# Minibinder variants against Fischerella CheW

The target is the purine-binding chemotaxis protein CheW from Fischerella: MKTENKQRYLSLTLKDKYIALITLEHVQEIFTIDLTNICRVPQVSSCVVGVYNWRGEMLWLVDLERMFGYPPLGSQTDLFSKLMVIKLQYQGKSLGILVREIRDIENLDIQFLKSPDEHLFSLELSPFVQGYFISPSEEILISLNTKAIFQAQIGVGN

The starting design is a 75-residue minibinder: SLERRAGRGPQQRAAREFVRRAAPEDRLKLLRQAIGSLLDFVPEEDRPEARAEFEELEEAASSDPEFRAFLEEPR

Predicted structure:
């Protein structure tokens, strides 16, 4: 009914032309990074790329598409040697996610957020899906669960 | 391979490499952040060994003059 049900999202592309949405209030900053500036850490999960010195603070970097079961971003072409990072903030914690392409800011009415039916998304992606929208152009916009993204990294072995 | 000291496993080496890349004034802060968060990213089966590495690193940062000199070195 009224516009107070609107939620702002940052939209980004995933492999296979899916569109993902991250709640804008969890987005602290967006910047580009050179892979040579990442410090690798051994014996961590395969989606963890390493740590980055962000303005004198440690920021863990994860490959979002790798987390969803896609191939690593930097494995495909030299065009991904400089990657975009979305610095997320959630419950006092920060996490940098590496993404291939950022699209736009979407302002969507949460009354139209659909719950995913059983097996609508792959087994690897499904744990991170809060819900989805269907745009007027019939695109599927996947609302990502920011808590699940953090828990996949922080809750490992807890 | 065996390190000169038993406590210089791969997690300590990664933490030291990370802090060396920073300006000296940031290194102690970054070390504390590394100690505080690295275990969350280590698989559970490896955590006891990693915890021992970080405890040794934390003790060195507070009491080892050679380690404190390392934290103050120019880049």
């Amino acid at each position: 009914m009224k516009t107070e049900n609107k939620q702002r999202y940052l939209s980004l592309t995933l492999k296979d032309k899916y569109i993902a949405l991250i709640t804008l209030e969890h987005v602290q900053e967006i910047f580009t990074i050179d892979l040579t500036n990442i410090c690798r850490v051994p014996q961590v999960s395969s989606c963890v790329v390493g740590v980055y010195n962000w303005r004198g603070e440690m920021l863990w970097l994860v490959d979002l598409e790798r987390m969803f079961g896609y191939p690593p971003l930097g494995s495909q072409t030299d065009l991904f040697s400089k990657l975009m990072v979305i610095k997320l903030q959630y419950q006092g914690k920060s996490l940098g996610i590496l993404v291939r392409e950022i699209r736009d800011i979407e302002n969507l009415d949460i009354q139209f957020l659909k719950s995913p039916d059983e097996h609508l998304f792959s087994l690897e992606l499904s744990p991170f899906v809060q819900g989805y929208f269907i745009s007027p152009s019939e695109e599927i916009l996947i609302s990502l669960n920011t808590k699940a993204i953090f828990q996949a990294q922080i809750g490992v072995g807890n | 391979s065996l390190e000169r000291r038993a406590g210089r496993g791969p997690q300590q080496r990664a933490a030291r490499e990370f802090v060396r890349r920073a300006a000296p004034e940031d290194r102690l802060k970054l070390l504390r952040q590394a100690i505080g968060s690295l275990l969350d990213f280590v698989p559970e089966e490896d955590r006891p060994e990693a915890r021992a590495e970080f405890e040794e690193l934390e003790e060195a940062a507070s009491s080892d003059p050679e380690f404190r000199a390392f934290l103050e070195e120019p880049r």

The site on the target includes strand residues Val51, Asn53, Glu57, Met58, Trp60 and Leu95, a loop from Ile38 to Ser45, and the C-terminal stretch around Ile154. All structures here are predicted, and the outcomes are computed from them rather than measured.

Each variant is made from, and compared with, the best design so far, called the reference. Edited residues always belong to the binder.

## The binder's helices and the turn into helix 3

Gln11 to Tyr in helix 1, with Gln33 to Leu in helix 2, ranks lower than the starting design. Both edits replace a polar amide with a more hydrophobic group. Neither design is placed reliably on the target, so contacts cannot explain the difference.

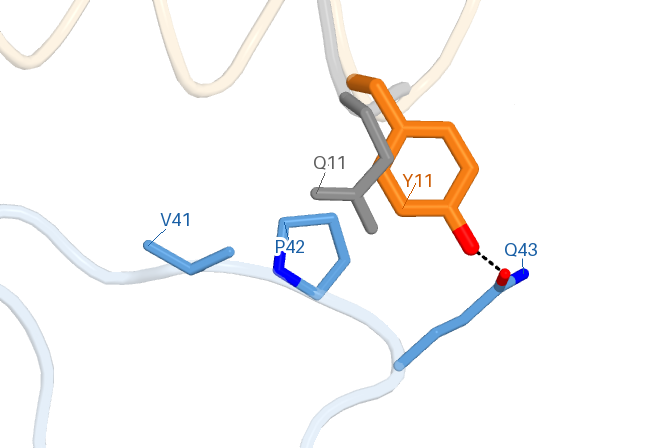
Binder Gln11 to Tyr near target Val41, Pro42 and Gln43, with the old side chain gray, the new one orange and target residues blue. Dashes in these pictures mark polar contacts in a single prediction; some don't hold up in repeat predictions, and the text doesn't count them.

Gln11 to Thr, paired with Asp26 to Asn in helix 2, comes out behind. The binder's position stays uncertain, though threonine's poorer fit to helices could contribute.

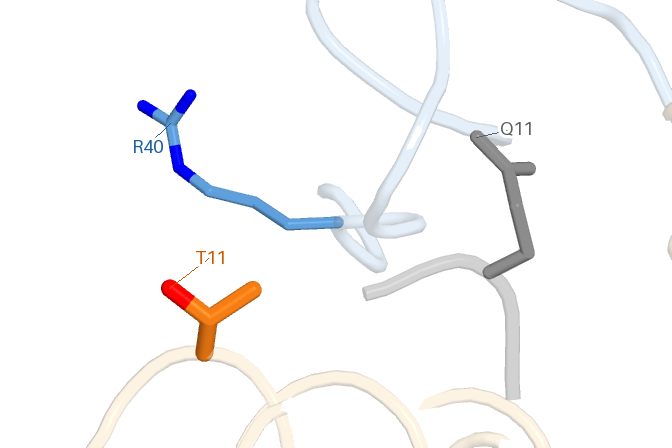
Binder Gln11 to Thr near target Arg40, with the old binder overlaid on the new pose.

With Leu30 to His in helix 2 and Glu44 to Asp in helix 3, the design ranks lower. One side chain becomes more polar and the other shorter, but there is no dependable interface to interpret.

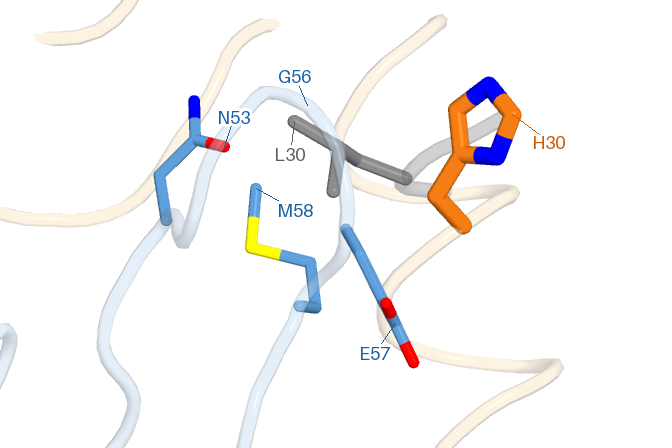
Binder Leu30 to His beside target Asn53, Glu57 and Met58.

Arg21 to Lys in helix 1 and Leu30 to Met together fall behind in the prediction. They preserve positive charge and hydrophobicity respectively, and the unsettled placement leaves the loss unexplained.

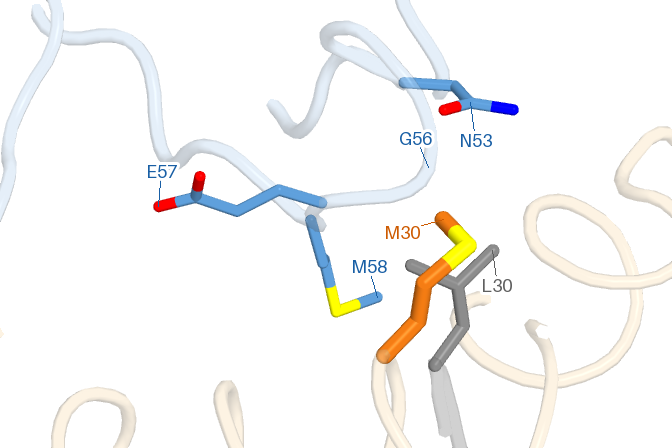
Binder Leu30 to Met beside target Asn53, Glu57 and Met58.

Phe18 to Met in helix 1, with Asp40 to Thr in helix 2, ranks lower. The binder gives up an aromatic ring and a negative charge and still has no clear position on the target.

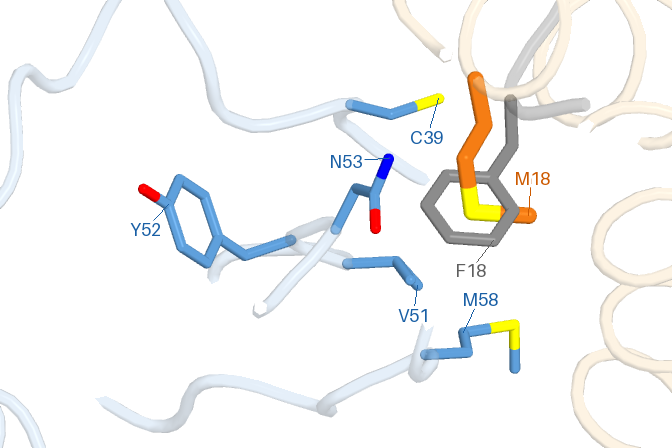
Binder Phe18 to Met among target Cys39, Val51, Tyr52, Asn53 and Met58.

Two helix 1 edits, Pro10 to Asp and Phe18 to Val, come out behind. Valine is smaller than phenylalanine and less suited to a helix, a possible cost that these uncertain structures cannot confirm.

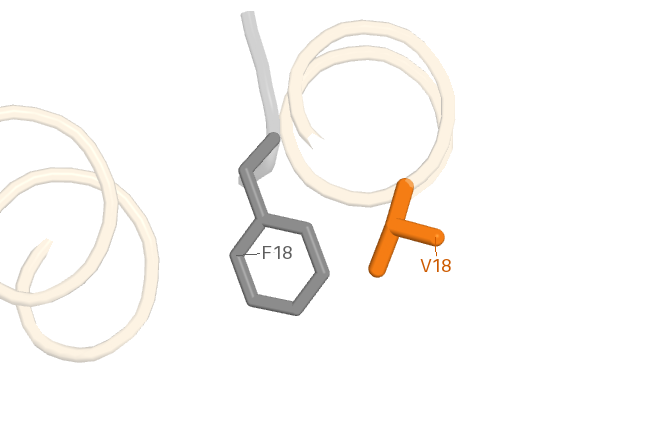
Binder Phe18 to Val, with the old binder overlaid on the new pose and no target residue near enough to draw.

Val42 to Ala in the loop after helix 2, with Arg47 to Glu in helix 3, ranks lower. No trustworthy contacts separate the effect of the trimmed side chain from that of the reversed charge. The starting design remains the reference.

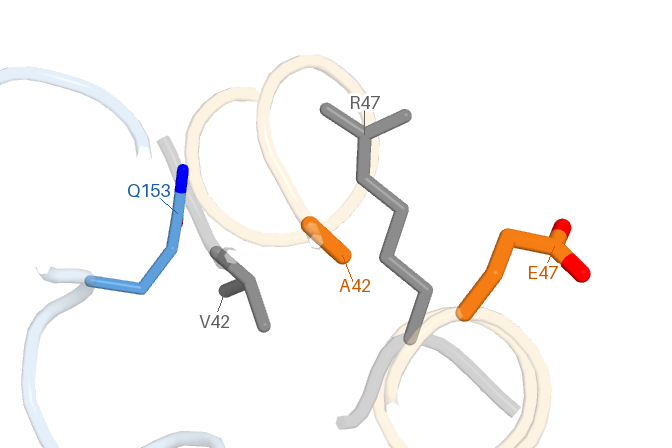
Binder Val42 to Ala and Arg47 to Glu near target Gln153, with the old binder overlaid on the new pose.

## Helix 2 and the adjoining loop

Ala34 to Phe in helix 2, with Pro43 to Leu in the loop, comes out far ahead, and the binder now has a well-defined position. Its Phe34 rests against target Val41, Val51 and Met58, a hydrophobic patch suited to a large ring. Its Leu43 lies against target Gln43 and Val44 and forms a backbone-to-backbone hydrogen bond with that glutamine.

Unlike proline, leucine has a backbone NH to donate, which may help the two loops pair. Either edit or both could account for the gain, and both enter the reference.

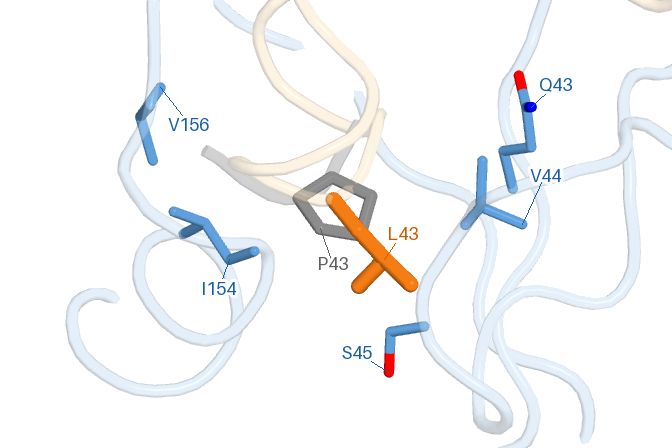
Binder Pro43 to Leu near target Gln43, Val44, Ser45, Ile154 and Val156.

Ser37 to Ile in helix 2, with Val42 to Ser, ranks far lower than this reference, and the placement becomes unreliable again. Binder Ser37 hydrogen-bonds to target Trp60, which an isoleucine side chain cannot do. Losing that bond is a plausible cause, although binder Val42, which only grazes target Gln43 and Val44, might matter for the shape of its own loop.

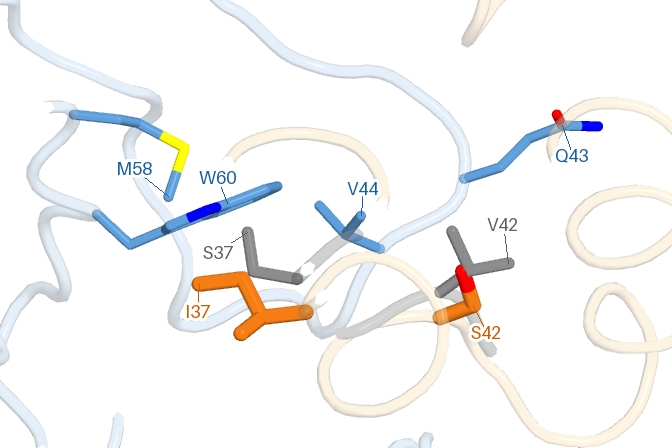
Binder Ser37 to Ile and Val42 to Ser with target Gln43, Val44, Met58 and Trp60.

Phe41 to Tyr in helix 2 and Asp46 to Ala in helix 3 put the design far behind, with no settled position. In the reference, binder Phe41 nestles against target Trp60, Leu95 and Gln153, while binder Asp46 touches target Gln43. Tyrosine's hydroxyl may be hard to accommodate in largely nonpolar surroundings, but the alanine could also contribute.

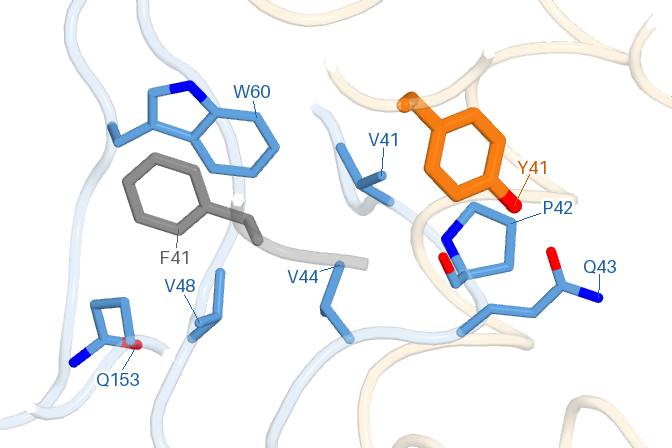
Binder Phe41 to Tyr, overlaid on the reference pose, near target Val44, Val48, Trp60 and Gln153.

Ser37 to Thr with Leu38 to Gly, neighbours in helix 2, ranks far higher. Binder Thr37 keeps the hydrogen bond to target Trp60 and, with its extra methyl group, also packs against target Met58. Binder Gly38 only brushes the tryptophan that Leu38 leans on.

Elsewhere, binder Asp40 and Phe41 gain contact with target Ile154, while binder Gln11 loses its packing against target Pro42. Removing the leucine's bulk may let helix 2 seat better, despite glycine's usual cost in a helix. The two effects cannot be separated, and both edits are carried forward.

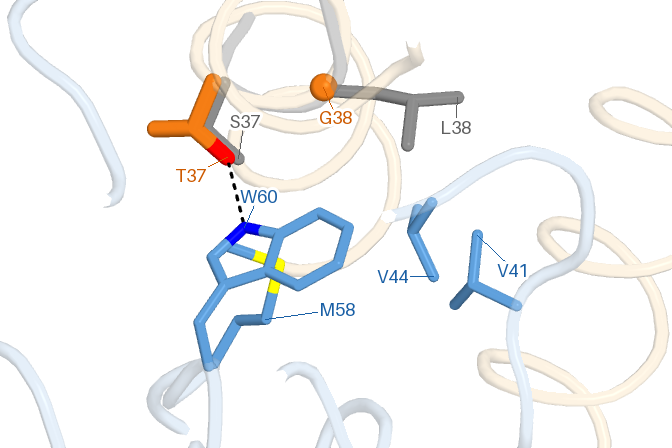
Binder Ser37 to Thr and Leu38 to Gly with target Val41, Val44, Met58 and Trp60.

## Around target Cys39, Val51 and Gln43

Glu17 to Met in helix 1, with Asp46 to Ser, ranks about level with the reference and is not kept. Binder Glu17 packs against target Cys39, which the methionine scarcely reaches. The serine preserves contact with target Gln43, and binder Phe34 gains contact with target Trp60. Neither negative charge appears essential.

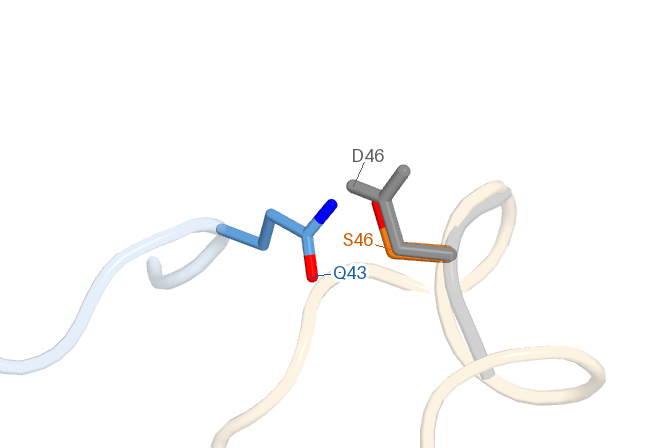
Binder Asp46 to Ser beside target Gln43.

Combining Phe34 to Leu with Val42 to Thr leaves the design far behind, without a reliable placement. Leucine may be too small to cover target Val41, Val51 and Met58 as the ring does. However, the threonine adds polarity to the binder's loop, and the other variants that replace Val42 also rank lower, so the cause remains open.

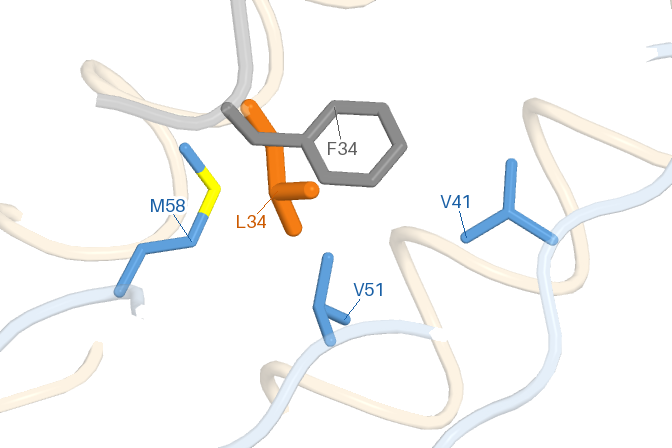
Binder Phe34 to Leu facing target Val41, Val51 and Met58.

Gln11 to Leu and Phe18 to Leu leave the ranking essentially unchanged, and the reference stands. Binder position 11 trades hydrogen bonds to target Gln43 and the Pro42 backbone for packing against that proline. Binder Leu18 retains target Val51 and Met58 but gives up the ring's contacts with target Cys39, Tyr52 and Asn53.

In helix 2, Phe34 gains target Trp60, while Thr37 loses target Met58 and Phe41 loses target Ile154. The new nonpolar contacts may offset the losses, or the lost contacts may contribute little.

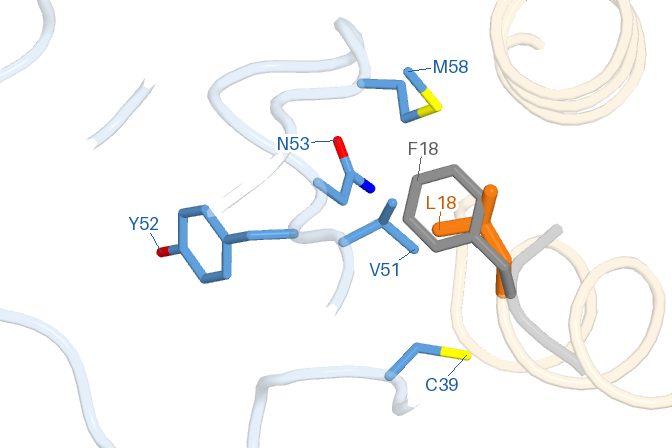
Binder Phe18 to Leu among target Cys39, Val51, Tyr52, Asn53 and Met58.

## Target Trp60 and the C-terminal edge

Gly38 to Gln, with Arg51 to Tyr in helix 3, ranks lower. The glutamine restores packing against target Trp60, but binder Asp40 and Phe41 both lose target Ile154, a contact also absent with Leu38. This suggests that bulk at position 38 holds the end of helix 2 away from the target.

The tyrosine makes no lasting contact, whereas binder Arg51 skims target Asn158. A new hydrogen bond from binder Arg47 to the backbone of target Gly155 does not rescue the variant.

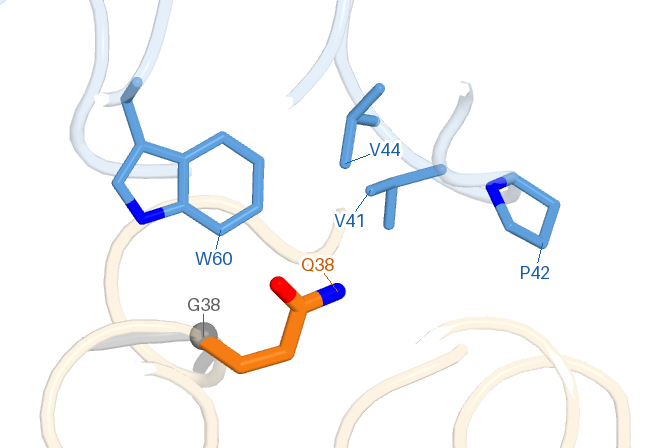
Binder Gly38 to Gln near target Val41, Pro42, Val44 and Trp60.

Asp46 to Asn and Arg47 to Val come out roughly even with the reference and are not adopted. The asparagine still meets target Gln43, while the valine loses the arginine's faint contact with target Val156 and Gly157. Binder Phe41 also loses target Ile154, so that contact alone seems dispensable.

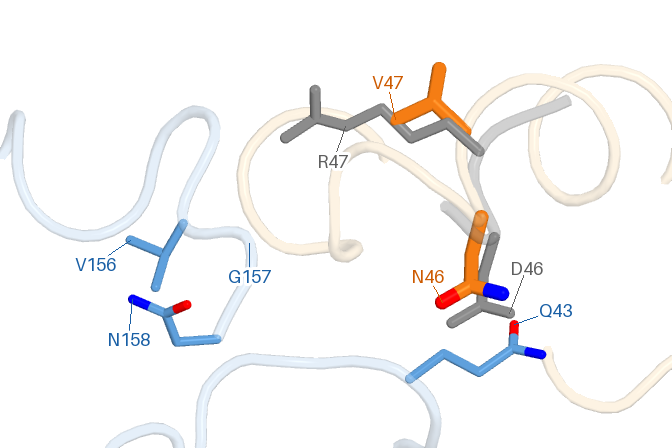
Binder Asp46 to Asn and Arg47 to Val with target Gln43, Val156, Gly157 and Asn158.

Arg21 to Leu with Asp40 to Ile ranks far lower. Binder Arg21 lightly touches target Thr36 through Cys39, and the leucine finds no steady partner. Binder position 40 contacts target Ile154 with either side chain. These small differences do not explain so large a drop, though replacing two charged residues with hydrophobic ones may be unfavorable where they face solvent.

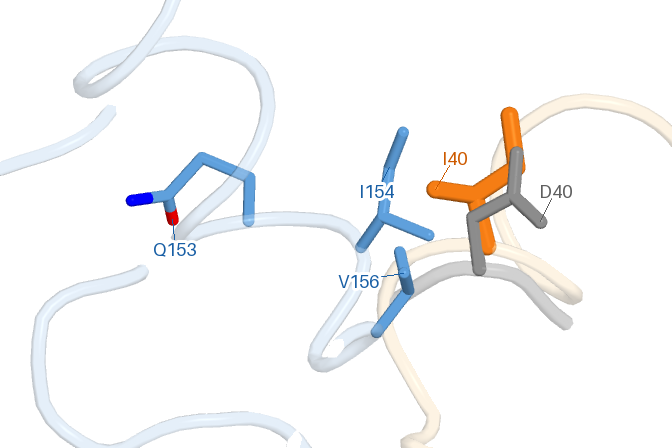
Binder Asp40 to Ile near target Gln153, Ile154 and Val156.

Arg21 to Gln with Phe41 to Leu ranks about the same, leaving the reference in place. The glutamine makes no steady contact, which suggests that the arginine's light contacts are not required. Binder Leu41 keeps target Trp60 and Gln153 and exchanges target Leu95 and Ile154 for Val48, so an aliphatic side chain apparently serves here too. Binder Ala14 gains target Val41 and binder Phe34 gains target Trp60, while binder Asp40 loses target Ile154.

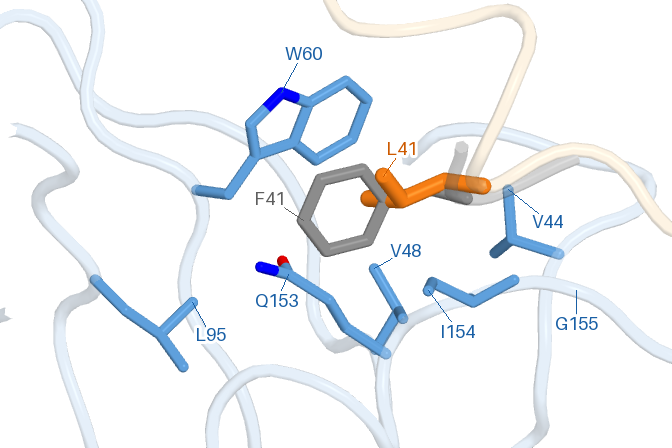
Binder Phe41 to Leu among target Val48, Trp60, Leu95, Gln153 and Ile154.

## The whole interface

The best design carries Ala34 to Phe, Ser37 to Thr, Leu38 to Gly and Pro43 to Leu. It ranks far higher than the start and has a confidently predicted interface.

Its sequence is: SLERRAGRGPQQRAAREFVRRAAPEDRLKLLRQFIGTGLDFVLEEDRPEARAEFEELEEAASSDPEFRAFLEEPR

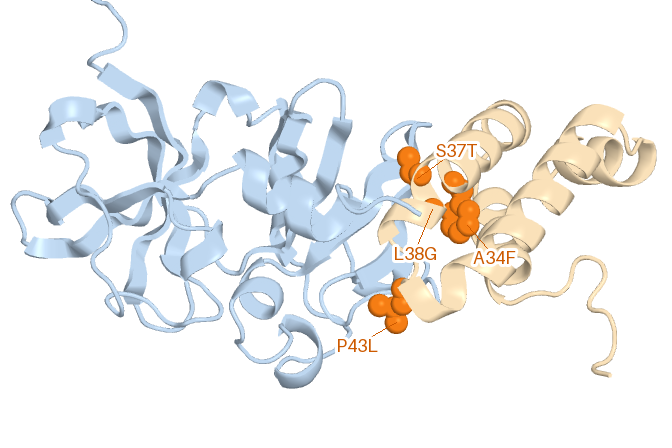
The whole complex, with the target pale blue, the binder pale orange and side chains that differ from the start as orange spheres.

The predictions favor a binder that covers the target's hydrophobic strands around Val51, Met58 and Trp60. On the binder, this means an aromatic ring at 34 and nonpolar side chains at 18 and 41, where leucine variants keep pace with phenylalanine. They also favor a small hydroxyl-bearing residue at 37 to bond with target Trp60, glycine beside it at 38, and leucine at 43, whose backbone pairs with target Gln43. These preferences are all inferred from paired edits.

Binder Leu30 adds nonpolar packing, while binder Lys29 and Gln33 meet target Glu57 with a salt bridge and a hydrogen bond respectively. Binder positions 11, 17, 46 and 47 tolerate some change. The predictions argue against bulk at 38, isoleucine at 37, leucine at 34 and tyrosine at 41, and they favor keeping binder Asp40 and Val42, since every variant that replaces either comes out behind.